User: What is the target, and where is its binding site?

Expert: It is immunity protein 51 of a polymorphic toxin system from Actinomycetes. The site spans several beta strands and neighbouring loops, mixing hydrophobic, polar and charged residues.

User: Here is the target: MSQDSSSARSRAVRVDDTGVRRQLADGSEESVTWSDLSAVVIRVIPEGPWDEDVFFMLAGSDGAGTAVPSGDPAADALLERLQMLPGFDHDKFVEAMTTDADEAYVVWKASDRTS

And here is the starting nanobody, numbered sequentially along its chain: AVQLQASGGGFVQPGGSLRLSCAASGFTVSNYAMGWFRQAPGKEREFVSAINAGVDITYYADSVKGRFTISRDNSKNTVYLQMNSLRAEDTATYYCARNKRFGFNFDRYDLSSWVWGQGTQVTVSS

Backbone model:
């Protein structure tokens, strides 16, 4: 079952020195700061929501996070920032971007994070 | 119809262990953030743990961190909560929940943003 009317499209994505902020079409907002970032995941969902199939997902503490479609105008700027993270897994990123499998690829985790 | 069936509760002595299960139907558990909440008599429902959509990134309330482990078995469409080193204050009805939102965003304090299952009772007493 796809996520339906409860999950709105991106209206605007901003990437700056403090973090990532995604405004949704329903007026809600998602954000995560670089200092709070705990994980970066490339999520591949063939025929995903909003006609997007690849998402850069950012997780912070306490459920903070967002999901930026790879087709978003801010995606290149986001990716430049992500690839500078110490320990970013470039090989897994390339694998994620070249697959059509319904998969999730953890490409970065904060080194001192515990479950 | 979306259904969440929590089970595995019971009576246990302090220091003991229990494993809760949440079998889901009507949706695929790996497509949503899944969580466990608990509610003791006379108290508000509170967050215990969550696991993200599609990947095993996990979150815990401070009071259970290091003692409880959330996990997911996609082949059984089921989420688990392994509870170790149980204490009297862990006594509560435990609820499995699915977040309504796609992606890596949930609010542990916004109970209206979750779809709830039936609870299972955990009682920790000597």

In round one, what does p.Phe102Tyr do? The binder's Phe102, in CDR3, rests against target Ile45, Pro49, Trp50, Phe55 and Met57.

Expert: All structures and binding effects here are computed predictions, so experiments might show something different. This substitution is predicted to be deleterious, and the starting design remains the current lead. Tyrosine only grazes target Ile45 and Phe55, probably because its hydroxyl is hard to accommodate in such a hydrophobic patch.

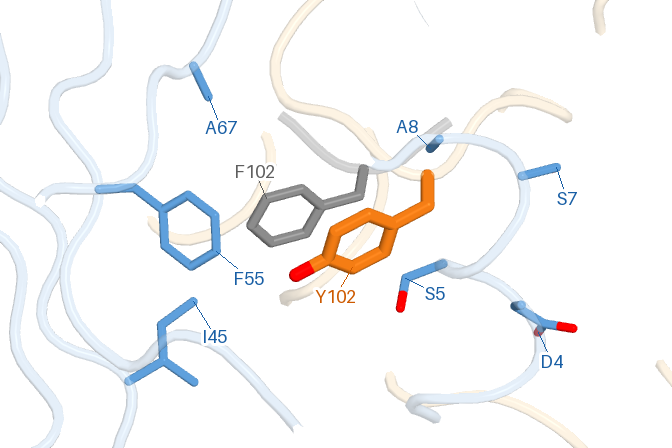
Close-up of p.Phe102Tyr, with the old side chain gray, the new one orange and target residues, including Ile45, Phe55 and Ala67, blue. The close-ups each come from a single predicted structure, whose polar contacts are dashed; only those that persist from model to model count as bonds in the text.

User: What about p.Arg101Lys with p.Phe106Leu, both in CDR3? Arg101 touches target Leu24, hydrogen-bonds to Ser28 and forms a salt bridge with Glu30. Phe106 lies against target Asp62 and Gly63, sharing a backbone hydrogen bond with the latter.

Expert: The pair is predicted to be deleterious and is dropped. Neither new residue holds a steady contact, and the binder shifts, taking its Phe102 off target Pro49. Lysine keeps the charge but lacks arginine's broad hydrogen-bonding group, while leucine lacks the flat ring. Either loss could matter.

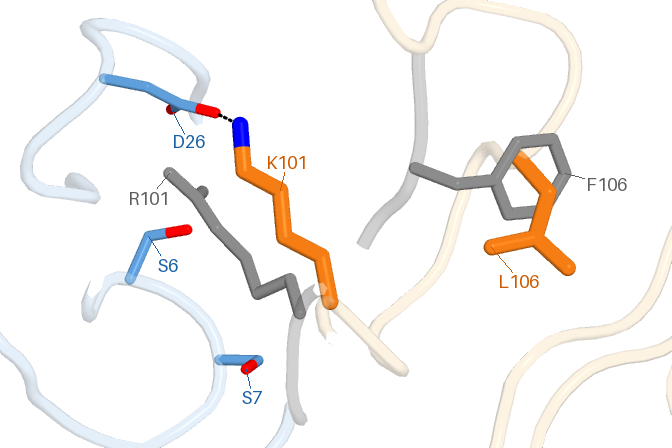
Substitutions p.Arg101Lys and p.Phe106Leu, with the old binder overlaid on the new pose and target Ser6, Ser7 and Asp26 drawn.

User: Starting from those same Arg101 and Phe102 contacts, how do p.Arg101Tyr and p.Phe102Gln fare together?

Expert: They are predicted to be strongly deleterious, so the current lead stands. No reliable binding arrangement emerges. Removing a salt bridge while making a hydrophobic contact polar may leave the loop poorly anchored.

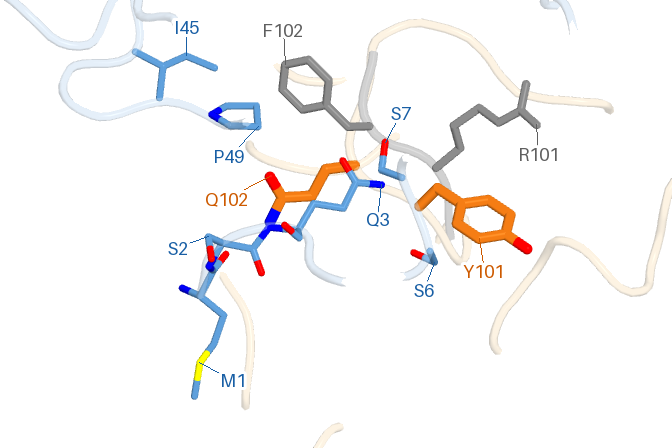
The p.Arg101Tyr and p.Phe102Gln variant overlaid on the earlier pose, with target residues including Ser7, Ile45 and Pro49.

User: In CDR2, Tyr59 only brushes target Ala59, Gly60, Asp62 and Gly63. What happens with p.Tyr59Val?

Expert: It is predicted to be beneficial, and this variant becomes the current lead. The binder's Val59 settles against target Asp62. A compact side chain seems to fit beside this loop better than a large ring that makes little contact.

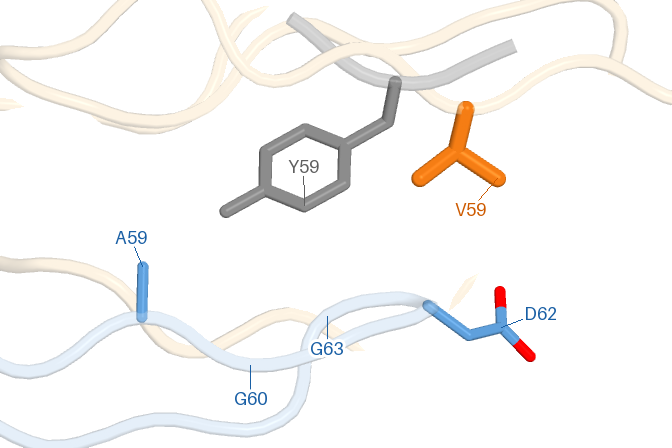
Substitution p.Tyr59Val with target Ala59, Gly60, Asp62 and Gly63.

User: And p.Asn31Gln in CDR1? Asn31 hydrogen-bonds to target Arg43.

Expert: The predicted effect is deleterious, so Asn31 stays. Glutamine touches target Ile45 and gives up the hydrogen bond. Both residues carry an amide, but the extra methylene probably moves it out of position for Arg43.

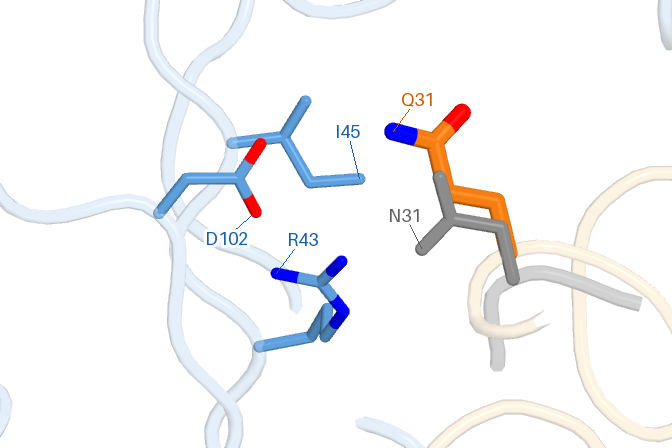
Substitution p.Asn31Gln with target Arg43, Ile45 and Asp102.

User: What does p.Phe106Leu do alone, where the phenylalanine meets target Asp62 and Gly63?

Expert: It is predicted to be strongly deleterious and is not kept. Leucine finds no lasting contact, and even the backbone hydrogen bond disappears. The binder shifts, separating its Val59 from target Asp62 and its Arg101 from target Ser28 and Glu30. New contacts, such as binder Ile57 against target Ala59, apparently do not compensate. The ring may help position the whole loop.

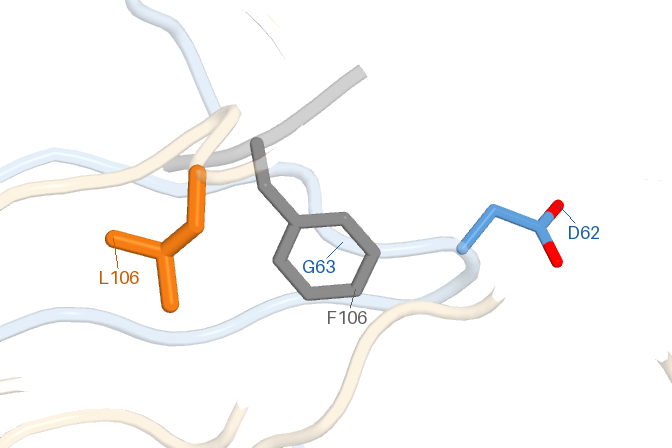
Substitution p.Phe106Leu with target Asp62 and Gly63.

User: In the current lead, CDR3's Asn105 touches target Glu30 and hydrogen-bonds to the backbone of Gly63 and Gly65. How does p.Asn105Asp compare?

Expert: This round is predicted to be deleterious, leaving the current lead unchanged. Aspartate touches target Glu30 and Gly65 but loses the hydrogen bonds. Its side chain cannot donate to backbone carbonyls, and its negative charge sits close to Glu30, where repulsion is likely.

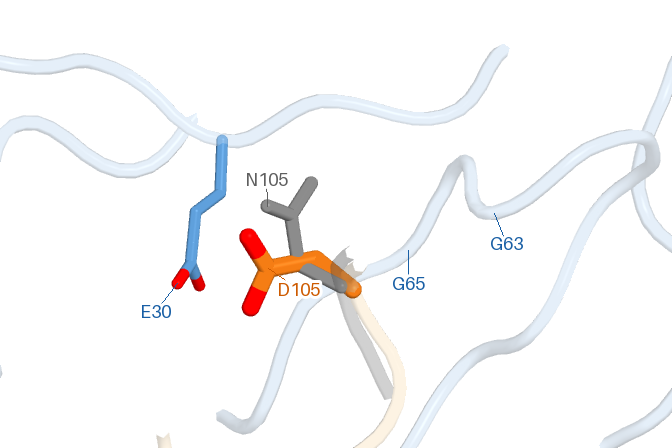
Substitution p.Asn105Asp with target Glu30, Gly63 and Gly65.

User: What about p.Ile57Leu with p.Arg108Tyr? Ile57 in CDR2 leans on target Ser38, and Arg108 in CDR3 forms a salt bridge with target Asp62.

Expert: Together they are predicted to be strongly deleterious, and neither is retained. The binder cannot be placed with confidence. Tyrosine cannot replace the charge pairing, and leucine's different branching may fit less well, but their effects cannot be separated.

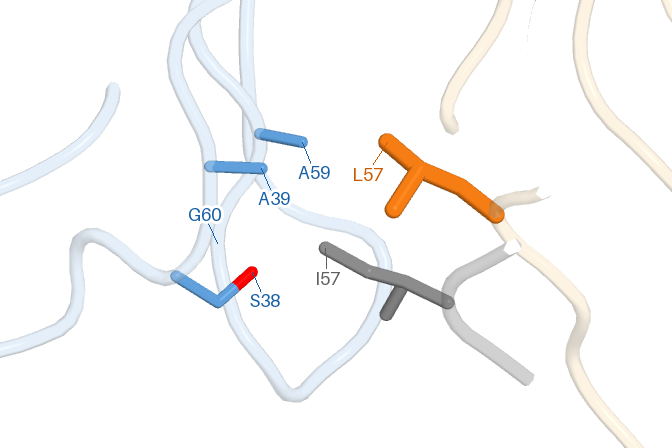
Substitution p.Ile57Leu with target Ser38, Ala39, Ala59 and Gly60.

User: Gly103 in CDR3 makes only slight contact with target Met57 and Ala67. What follows from p.Gly103Asn?

Expert: A strongly deleterious effect is predicted, so glycine stays. Asparagine hydrogen-bonds to target Arg22 and touches Glu30, but the binder moves. Its Phe104 leaves target Val41, and its Phe106 and Arg108 both lose target Asp62. Glycine probably allows a close approach or a backbone turn that the added side chain disrupts.

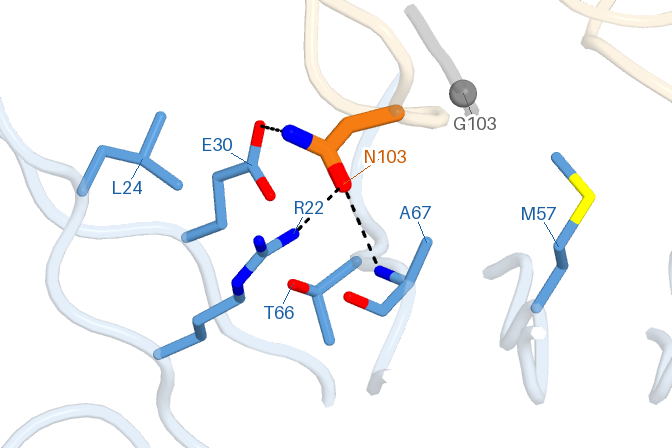
Substitution p.Gly103Asn with target residues including Arg22, Glu30, Met57 and Ala67.

User: How does p.Phe102Pro fare with p.Asn105Asp? Phe102 now contacts target Ile45, Pro49, Phe55 and Ala67, while Asn105 still meets target Glu30, Gly63 and Gly65.

Expert: The combination is predicted to be strongly deleterious and is set aside. It yields no trustworthy placement. Aspartate is already unfavorable alone, and proline may add to the cost by removing the aromatic ring and constraining the backbone.

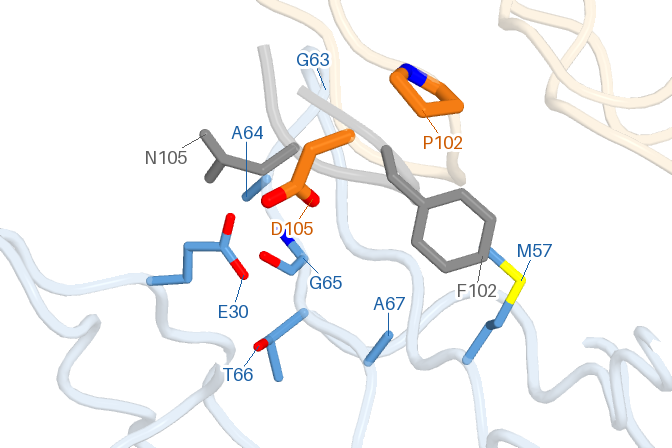
Substitutions p.Phe102Pro and p.Asn105Asp with target residues including Glu30, Met57, Gly63 and Gly65.

User: From the same two residues and contacts, what about p.Phe102Thr with p.Asn105Trp?

Expert: These are predicted to be strongly deleterious, and the current lead holds. The complex is again too uncertain to assign contacts. Threonine may cover too little of the hydrophobic patch, and tryptophan may crowd the target backbone, though neither is tested alone.

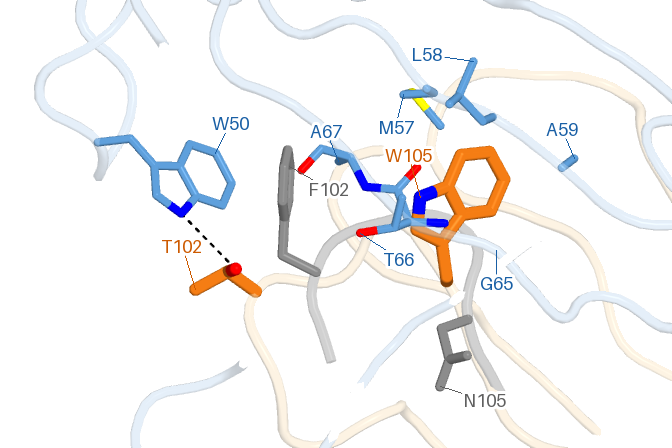
Substitutions p.Phe102Thr and p.Asn105Trp with target residues including Trp50, Met57, Gly65 and Ala67.

User: Binder Val59 touches target Asp62, and binder Arg108 pairs with its charge. What do p.Val59Tyr and p.Arg108Tyr do together?

Expert: The prediction is strongly deleterious, so both are discarded. Each tyrosine contacts target Asp62, and Tyr59 hydrogen-bonds to the target's Gly60 backbone. However, the salt bridge is gone, and binder Phe106 loses Asp62. Undoing the earlier valine substitution probably explains part of the cost, and losing the positive charge plausibly adds to it.

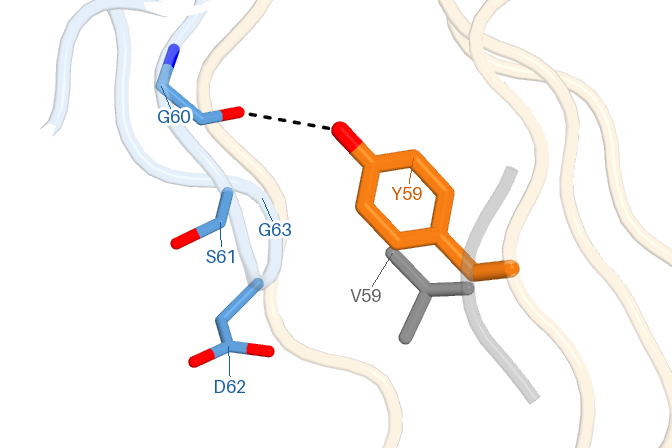
Substitution p.Val59Tyr with target Gly60, Ser61, Asp62 and Gly63.

User: How does p.Phe102Tyr behave with Val59 in place? Here the phenylalanine meets target Ile45, Pro49, Phe55 and Ala67.

Expert: It is again predicted to be deleterious, and Phe102 remains. Tyrosine keeps target Ile45 and gains a backbone hydrogen bond with target Ser7, but loses the other packing. In both backgrounds, the patch seems to prefer a ring without a hydroxyl.

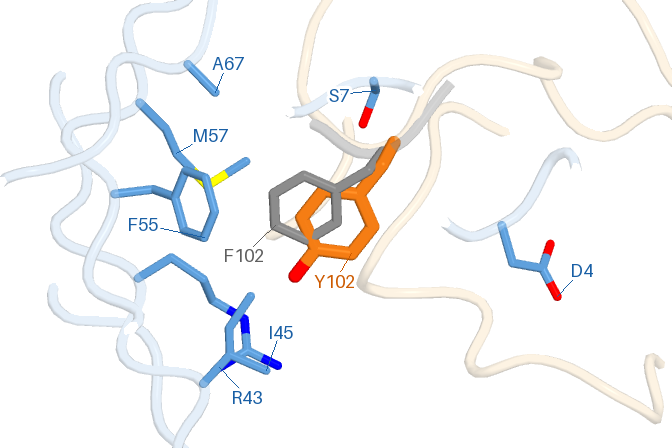
Substitution p.Phe102Tyr with target residues including Ser7, Ile45, Phe55 and Ala67.

User: What about p.Asn31Val with p.Val55Ser? Asn31 bonds to target Arg43, and Val55 in CDR2 sits against target Ala39 and Val41.

Expert: This pair is predicted to be strongly deleterious and goes no further. No dependable binding position is found. Valine's side chain cannot hydrogen-bond to Arg43, and serine offers less nonpolar surface to the strand, so either or both may contribute.

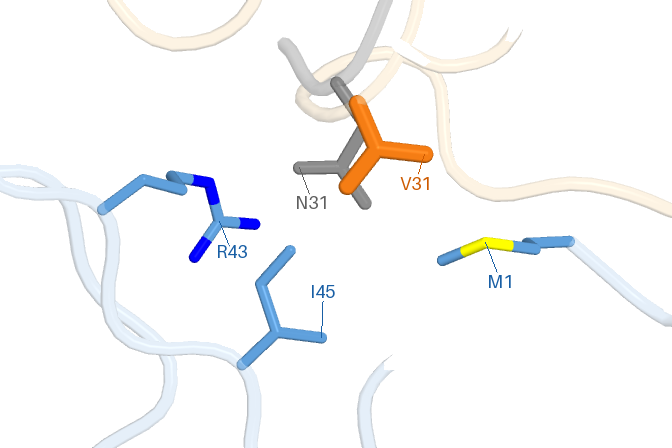
Substitution p.Asn31Val with target Met1, Arg43 and Ile45.

User: In CDR3, Phe104 contacts target Val41, Met57, Leu58 and Ala59, while Asn105 touches target Glu30 and bonds to the Gly63 and Gly65 backbone. What about p.Phe104Val with p.Asn105Ser?

Expert: They are predicted to be strongly beneficial, and both join Val59 in the current lead. Val104 keeps target Met57 and Ala59, exchanging Val41 and Leu58 for Gly65 and Thr66. Ser105 touches target Glu30 without the former hydrogen bonds, and binder Arg101 regains contact with target Leu24. Smaller side chains may let the loop sit more comfortably on the strands, but neither substitution can take the credit alone.

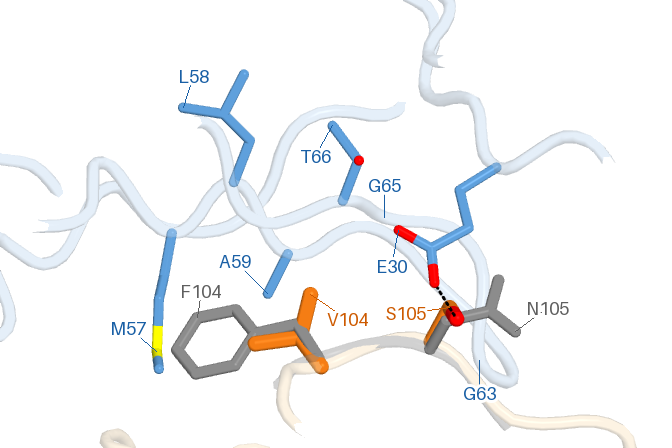
Substitutions p.Phe104Val and p.Asn105Ser with target residues including Glu30, Met57, Ala59, Gly65 and Thr66.

User: Lys100 in CDR3 has no consistent contact with the target. What does p.Lys100Tyr do?

Expert: It is predicted to be strongly deleterious, so lysine stays. Tyrosine reaches target Pro49 and Trp50, but the binder shifts and its Phe102 loses Pro49. The new ring may compete for a surface that Phe102 already uses.

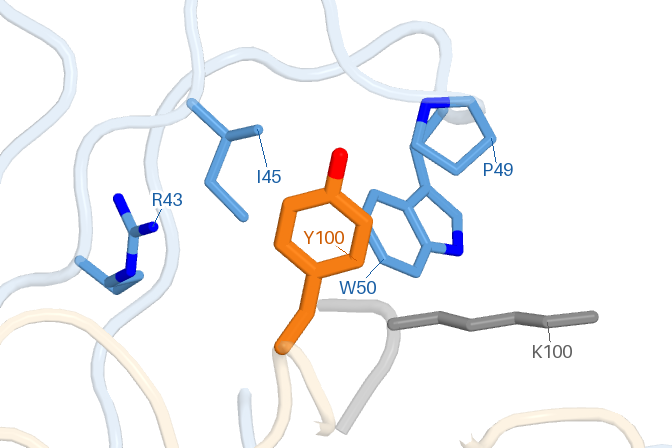
Substitution p.Lys100Tyr, with the old binder overlaid on the new pose and target Arg43, Ile45, Pro49 and Trp50 drawn.

User: And p.Asn52Leu with p.Ser105Asn? Asn52 in CDR2 skims target Ala59 and Gly60, and Ser105 touches target Glu30.

Expert: The predicted result is strongly deleterious, and neither is carried forward. Leu52 only grazes target Ala59, while Asn105 keeps target Glu30 and adds a hydrogen bond to the Gly63 backbone. These contacts do not explain so large a decline.

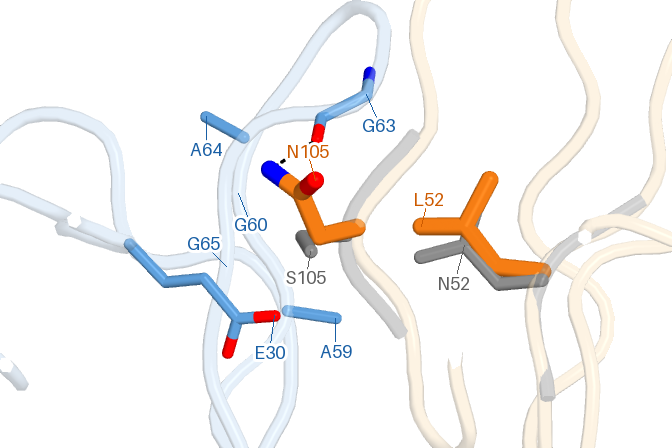
Substitutions p.Asn52Leu and p.Ser105Asn with target residues including Glu30, Ala59, Gly60 and Gly63.

User: What happens with p.Arg108Ile, at the arginine that pairs with target Asp62?

Expert: It is predicted to be deleterious, and Arg108 is retained. Isoleucine makes no stable contact, and binder Val59 also loses target Asp62, although binder Phe102 gains target Ala67. This single substitution suggests that the salt bridge matters, consistent with both rounds containing Tyr108.

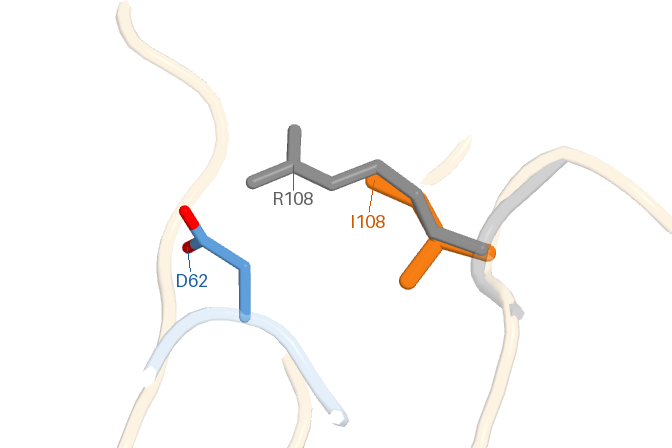
Substitution p.Arg108Ile with target Asp62.

User: Which design is best overall?

Expert: The one carrying p.Tyr59Val, p.Phe104Val and p.Asn105Ser. Together these are predicted to be strongly beneficial relative to the start, and the interface is modelled with confidence.

Its sequence is: AVQLQASGGGFVQPGGSLRLSCAASGFTVSNYAMGWFRQAPGKEREFVSAINAGVDITVYADSVKGRFTISRDNSKNTVYLQMNSLRAEDTATYYCARNKRFGVSFDRYDLSSWVWGQGTQVTVSS

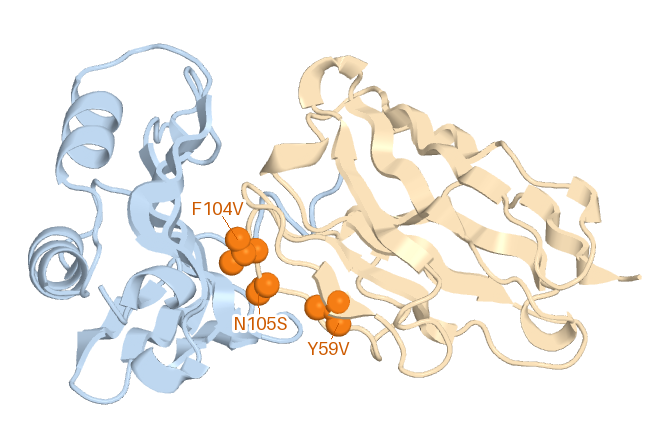
The whole final complex, with the target pale blue, the binder pale orange and side chains that differ from the start as orange spheres.

User: What does this target want from a binder?

Expert: The predictions favor an interface carried mainly by CDR3. Phe102 covers the target's hydrophobic Ile45, Pro49, Phe55 and Met57, while Phe106 lies against its Asp62 and Gly63. Arginines meet the acidic residues, with Arg101 pairing with target Asp26 and Glu30, and Arg108 with target Asp62. Between the two rings, small residues are favored: Gly103, then Val104 and Ser105 as a pair.

Outside CDR3, the favored design has the short amide of Asn31 at target Arg43, and aliphatic side chains in CDR2: Val55 against target Ala39 and Val41, Ile57 against target Ser38, and Val59 against target Asp62. The evidence for Val55, Ile57 and Arg101 is less direct, since they change only alongside other residues.

In the binder, the predictions argue against polar groups at 102, leucine at 106, a negative charge at 105 and loss of the positive charge at 108. They also disfavor added bulk at 100 or 103, where new contacts come at the expense of existing ones.